# Editing a nanobody against a MarR family protein

The target was a MarR family protein.

Target sequence: MIAQSEGLPRIAGRVLAMLLYDGERVSFGQLAEALQVSRGSVSSSVRMLESQQLIKRVAIAGDRQDYFQMVDDAFANMVEAAVTRARRAAADIEESLHGIPASEQGPRDRVAGYAAYYRAMGDGLDATAKTLRKS

Starting nanobody (both chains numbered sequentially): QVKLQESGGGLVQPGESLTLSCAVSVRILILFDVGWYRQAPGKQREMVASIIIGDITNYLDSVKGRFTVSRDNTKNTVKLQMNSLKPEDTAIYYCNAALNLQYLEGDYWGQGTQVTVSS

A model of the two together, with the target as the first chain:
Amino acid sequence: MIAQSEGLPRIAGRVLAMLLYDGERVSFGQLAEALQVSRGSVSSSVRMLESQQLIKRVAIAGDRQDYFQMVDDAFANMVEAAVTRARRAAADIEESLHGIPASEQGPRDRVAGYAAYYRAMGDGLDATAKTLRKS
Amino acid sequence: QVKLQESGGGLVQPGESLTLSCAVSVRILILFDVGWYRQAPGKQREMVASIIIGDITNYLDSVKGRFTVSRDNTKNTVKLQMNSLKPEDTAIYYCNAALNLQYLEGDYWGQGTQVTVSS
């Protein structure tokens, strides 16, 4: 895994990596210590991941700290986000065809090919997401 | 930690076939872009075949129609079927798995397996 000195998305990636490789549950304190970033950055990163249904908070009896773990369908949720992006790209490319004269068959064929590629990608990703949810 | 282990290389005659296999130690292989690269002596490493997330396949032009990449998401293996082998296919073949999801990135390589096609 390659983490760069980047804002919130890279910190969120480091949080996910810790949950995936270093432990199923990680406390706020463990995150702040391991990542060596501000508490605000940790808080913002976990809220971002929670809002995208990738992690959840859990409580442990006798411990007041928030703990975090990956949700059961985190990978399926990530793939579904990719479906949305691929399909949006396809739609945007299809819309750009309206700006190419019907007499310009070469350019139109190339643009249509890009749209078809993104459509196929979206369909394949959707099938992948469905496979992940069945398991 | 993701580990990749190639097998199936060897010495063959022109026109023969080989199947390379790569065992990938991951929980969910379908999330990865996977593929095969090769490097001949004195040359740069080049992509031979890949399967990206969404099951889109890509091939080096010189191997299209002869090589087929596939994966088994149950056994966590990636295979390269190499038919009609030519001396020019002689190289060390490397398995690659890359994870390129929002927030989560990784790029992992095997140690390689030698394929030699006698001239």

All structures and binding outcomes here are computational predictions, not assay results.

## Design 1: I30->P, G54->R, Y108->A

These edits to the starting nanobody, one in each CDR, gave a weaker predicted binder. Neither version could be placed reliably on the target, so contacts could not explain the difference.

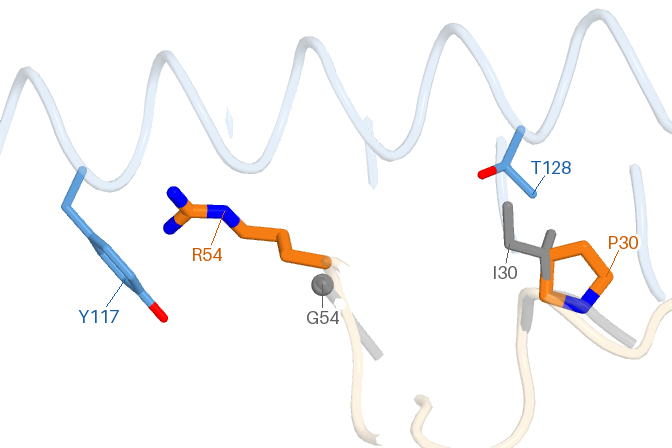
G54->R and I30->P near target Y117 and T128, with the old binder laid onto the new pose (old side chains gray, new orange, target blue). Each close-up shows one of several predicted models, with close polar atoms joined by dashes; only those that persist from model to model count as bonds in the text.

## Design 2: I53->V, G54->W, Y103->L

Under these edits, interaction with the target was predicted to be disfavoured. They shortened one CDR2 side chain, enlarged its neighbour and removed a CDR3 ring. The binding position remained uncertain.

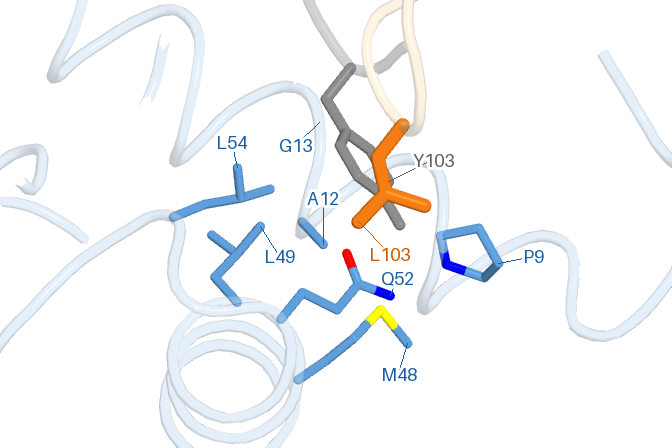
Y103->L among target P9, M48, L49 and Q52.

## Design 3: L31->A, L101->P

This variant was modelled as a weaker binder than the running best, still the starting nanobody. CDR1 and CDR3 each gave up a leucine's hydrophobic surface, but no trustworthy complex showed whether that mattered.

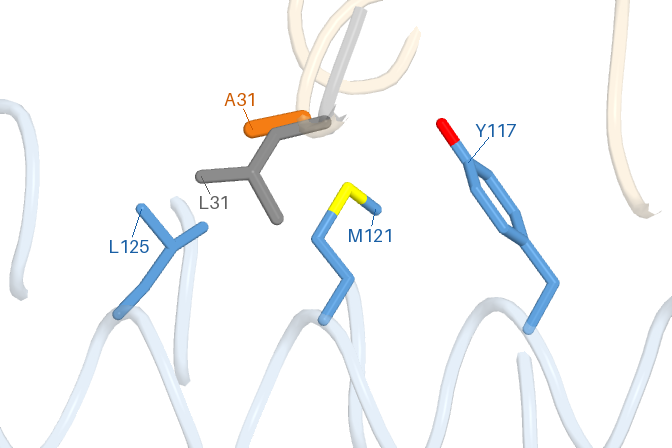
L31->A near target Y117, M121 and L125, with the old binder laid onto the new pose.

## Design 4: L104->M, Y108->H

In predicted binding, these CDR3 edits were a step backward. Methionine is more flexible than leucine and histidine smaller than tyrosine, but the placement was again too uncertain to suggest a cause.

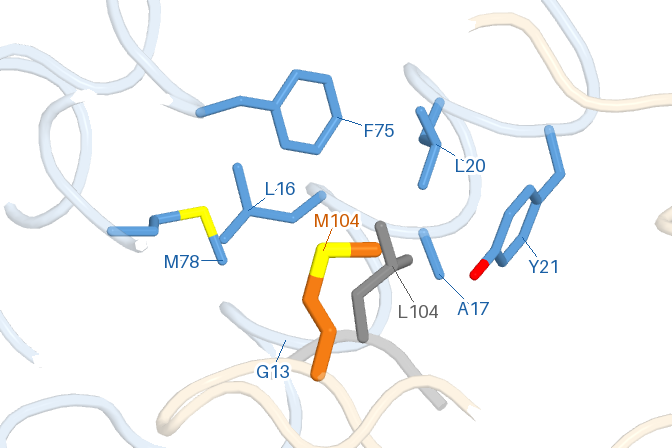
L104->M near target L16, A17, L20 and F75.

## Design 5: R27->W, L31->I

Built from the starting nanobody, this variant was the stronger predicted binder and became the running best. A credible complex appeared, with binder I31 in CDR1 resting against target F75, a suitable aromatic partner for a branched hydrocarbon. Binder W27 had no consistent contact, though the credit could not be divided between the edits.

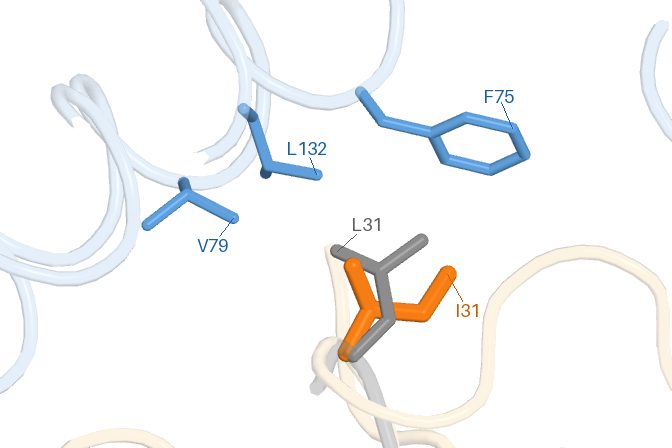
L31->I beside target F75, V79 and L132.

## Design 6: I52->L, E105->S, G106->L

Under these edits, interaction was predicted to be favoured, and all were carried forward. In CDR2, binder I52 had grazed target Y117 and M121, whereas L52 grazed only Y117. In CDR3, position 105 stayed clear of the target, and the new L106 brushed target L20 and Y21.

Elsewhere, binder I56 gained packing against target Y117, while binder I28 lost target F75 and binder L104 lost target M78. With such light direct contacts, the gain may have come from the loops settling differently.

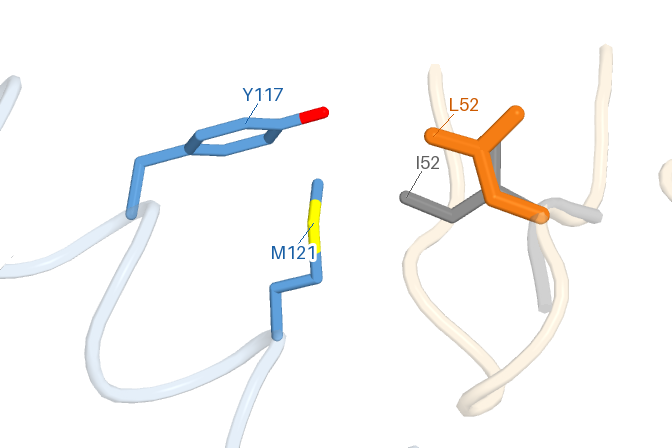
I52->L beside target Y117 and M121.

## Design 7: L101->V, L104->I, Y108->F

This CDR3 variant was computed to bind more weakly than the running best. Binder L101 had covered target M78 and V79, but the shorter valine reached only M78. At binder position 104, isoleucine kept target L16 and lost A17. Removing the hydroxyl of binder Y108 reduced a hydrogen bond with target Y21 to a light touch, and binder I53 lost target T128. These small losses plausibly added up.

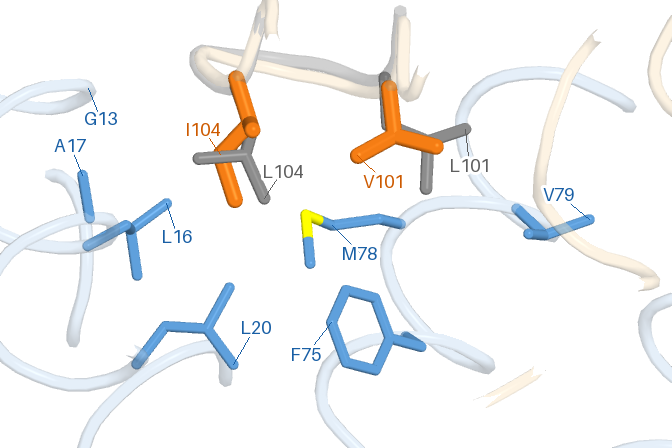
L104->I and L101->V near target L16, A17, M78 and V79.

## Design 8: L52->Q, G54->N, I56->F

In predicted binding, these CDR2 edits were a large step backward, and no reliable complex remained. Binder L52 had only skimmed target Y117, but G54 had lain by target G124, L125 and T128, and I56 had nestled against target Y117, A120 and M121. Larger side chains at 54 and 56 may not have fitted so close to a helix.

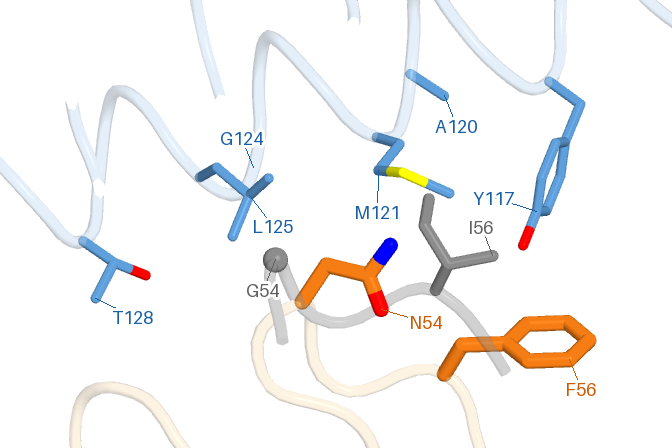
I56->F and G54->N along target Y117, A120, M121 and G124.

## Design 9: I30->P, Y103->T

Built from the running best, this variant was by far the weaker predicted binder and could not be placed with confidence. Binder I30 had lain against target T128 and T131. Binder Y103 had filled a pocket of target P9, A12, L16, M48, L49, Q52 and L54, hydrogen bonding to Q52. Threonine was probably too short for that pocket, and proline may also have distorted CDR1.

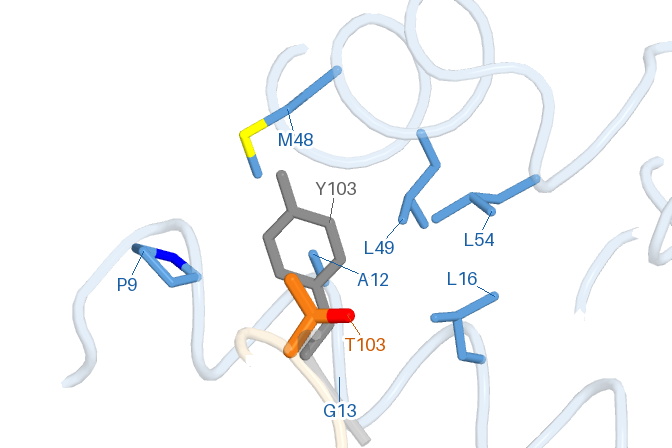
Y103->T near target P9, A12, L16 and L49, with the variant laid onto the earlier design's pose.

## Design 10: I30->P, G54->A, L101->I

Under these edits, interaction was predicted to be strongly disfavoured. Binder P30 lost target T131 and only grazed T128, with which binder I53 also lost its packing. Yet binder A54 sat snugly against target M121 and G124, and I101 kept target M78 and V79, with binder Q102 and L104 also reaching M78. The lost contacts pointed toward the proline, although it was never tested alone.

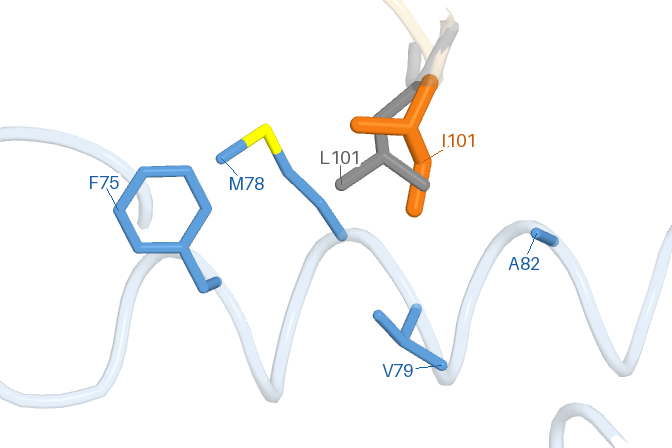
L101->I beside target F75, M78 and V79.

## Design 11: L106->I, Y108->F

This variant was about level with the running best in predicted binding and was not kept. Binder position 106 traded light contact with target L20 and Y21 for a brush with A17, and F108 lost the hydrogen bond to target Y21. Binder L104 gained target M78, while I56 lost target Y117. The hydrogen bond therefore seemed dispensable, or at least easily offset.

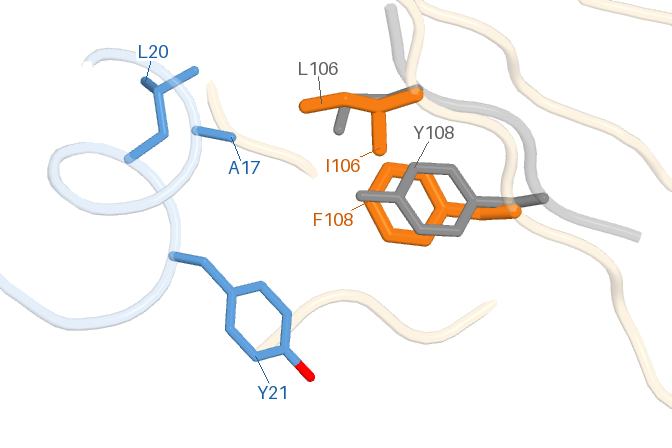
L106->I and Y108->F near target A17, L20 and Y21.

## Design 12: L52->S, Y103->F

In predicted binding, this pair was a large step backward and left no dependable placement. Binder L52 had offered only slight contact with target Y117. Phenylalanine at 103 kept the ring but lacked the hydroxyl, so losing the hydrogen bond to target Q52 was a plausible cost. The serine may also have unsettled CDR2.

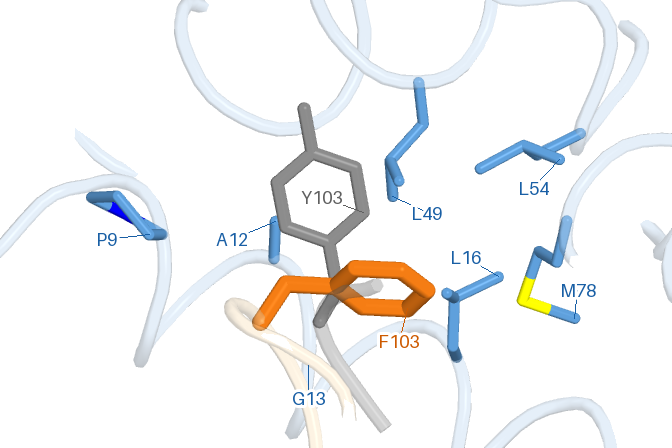
Y103->F near target P9, A12, L16 and L49, with the variant laid onto the earlier design's pose.

## Design 13: Y103->M, Y108->M

Built from the running best, this variant was a much weaker predicted binder. Binder M103 held only target A12 and L49 of the tyrosine's pocket, and the hydrogen bonds to target Q52 and Y21 both vanished. Binder Q102 gained target M78 and L104 gained target L20, while I53 lost target T128. Since design 11 had tolerated losing the Y21 bond, the underfilled pocket seemed the likelier cause.

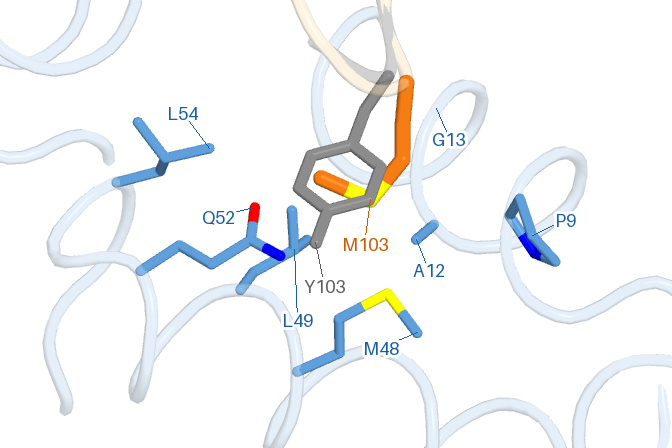
Y103->M among target A12, M48, L49 and Q52.

## Design 14: W27->R, I31->L, Y103->F

Under these edits, interaction was predicted to be disfavoured. Binder F103 stayed in the pocket but lost target A12, L16 and the Q52 hydrogen bond, suggesting that a ring alone did only part of tyrosine's job.

The other edits reversed design 5. Binder W27, which by now lay against target L20 and Y21, gave way to an arginine that merely skimmed L20. Binder L31 met target F75 and L132 as isoleucine had. Binder I28 shifted from target L132 to F75, and I56 lost target Y117, so the loss had several possible sources.

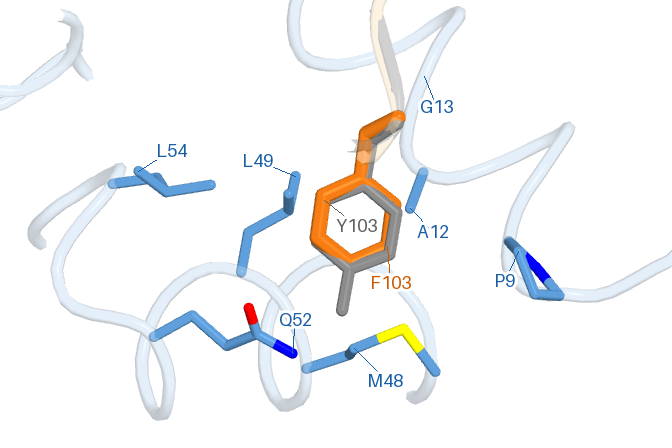
Y103->F among target P9, M48, L49, Q52 and L54.

## Design 15: I28->L, L29->F

This CDR1 variant was modelled as a stronger binder than the running best and replaced it. Binder I28 had contacted target L132, whereas L28 bridged both F75 and L132, perhaps because leucine branches farther from the backbone. Binder W27 also gained target F75, and I30 gained target L132, tightening a hydrophobic cluster. Position 29 had no lasting target contact either way, though F29 could have helped shape the loop.

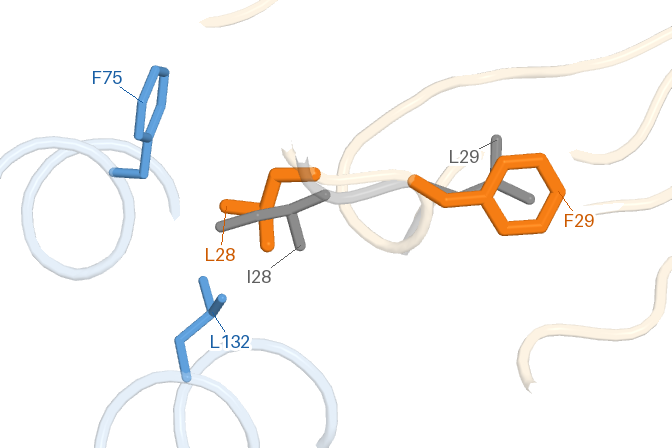
I28->L and L29->F near target F75 and L132.

## Design 16: W27->S, S105->Y, Y108->L

In predicted binding, these edits were a large step backward. Binder W27 had spanned target L20 and F75, but serine hardly reached L20, and binder L28 lost target L132. Binder Y105 found no partner, and L108 lost the hydrogen bond to target Y21, against which binder V2 now rested. Removing the broad indole from the hydrophobic cluster was probably the main cost.

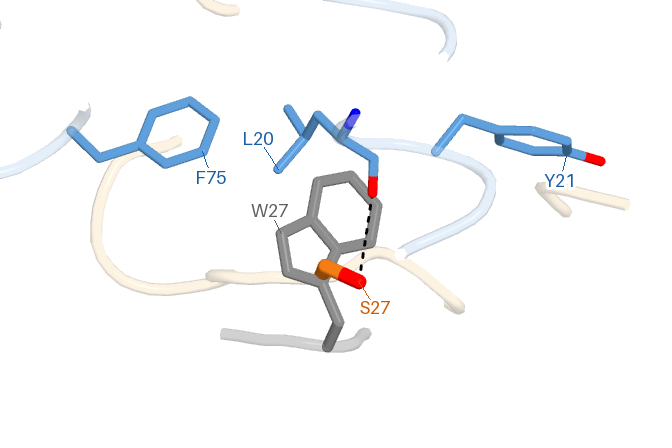
W27->S near target L20, Y21 and F75.

## Design 17: L52->N, G54->A, S105->E

Built from the running best, this variant was the stronger predicted binder and was kept. Binder G54 had only grazed target G124 and L125, whereas the alanine fitted against M121 and G124. A helical glycine leaves a shallow hollow that can suit a methyl group. The same contact had appeared in design 10, suggesting that the other edits caused that decline.

Binder N52 touched target Y117 and M121 as lightly as leucine had, E105 stayed clear of the target, and L101 lost target V79. Alanine offered the clearest explanation for the gain, but was not tested alone.

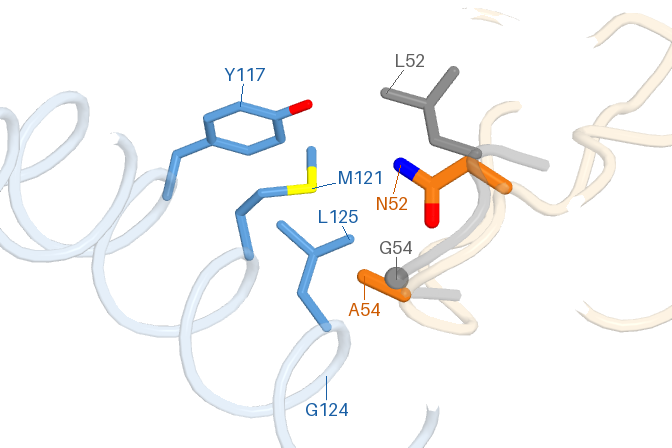
G54->A and L52->N beside target Y117, M121, G124 and L125.

## The resulting nanobody

Design 17 was the overall best, with a confidently modelled interface and far better predicted binding than the start. It carried R27->W, I28->L, L29->F, L31->I, I52->N, G54->A and G106->L.

Final sequence: QVKLQESGGGLVQPGESLTLSCAVSVWLFIIFDVGWYRQAPGKQREMVASINIADITNYLDSVKGRFTVSRDNTKNTVKLQMNSLKPEDTAIYYCNAALNLQYLELDYWGQGTQVTVSS

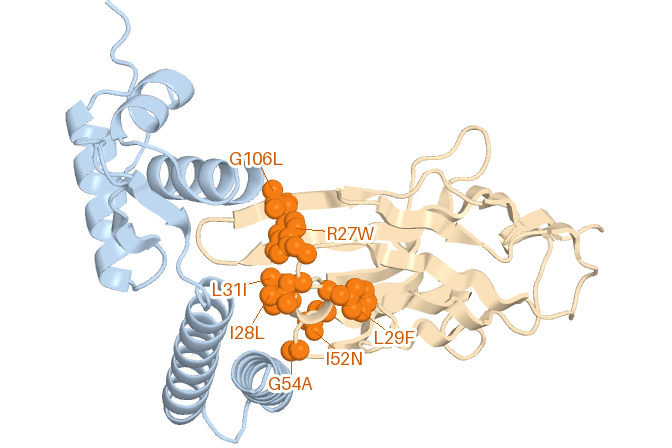
The whole final complex, with the target pale blue, the binder pale orange and side chains that differ from the start as orange spheres.

## What this target wants from a binder

The predictions favoured a largely hydrophobic interface built from all three CDRs, with the caution that edits always came in groups. In CDR1, they favoured a broad aromatic at 27 against target L20 and F75, and branched hydrocarbons at 28, 30 and 31 against target F75, T128, T131 and L132.

In CDR2, they favoured a close fit along the target helix. Binder I53 lay against target L125 and T128, with a backbone hydrogen bond to T128. A small alanine at 54 faced target M121 and G124, and I56 met target Y117, A120 and M121.

In CDR3, they favoured tyrosine at 103, filling the pocket around target P9, L16 and L49 and hydrogen bonding to Q52. Around it, binder L101 met target M78, L104 met target A17 and F75, and the polar Q102 hydrogen bonded to target R85.

The predictions argued against replacing binder Y103 or W27, placing proline at 30, or putting anything larger than alanine at 54. Binder positions 29, 52, 105 and 106 made little direct contact and gave less guidance.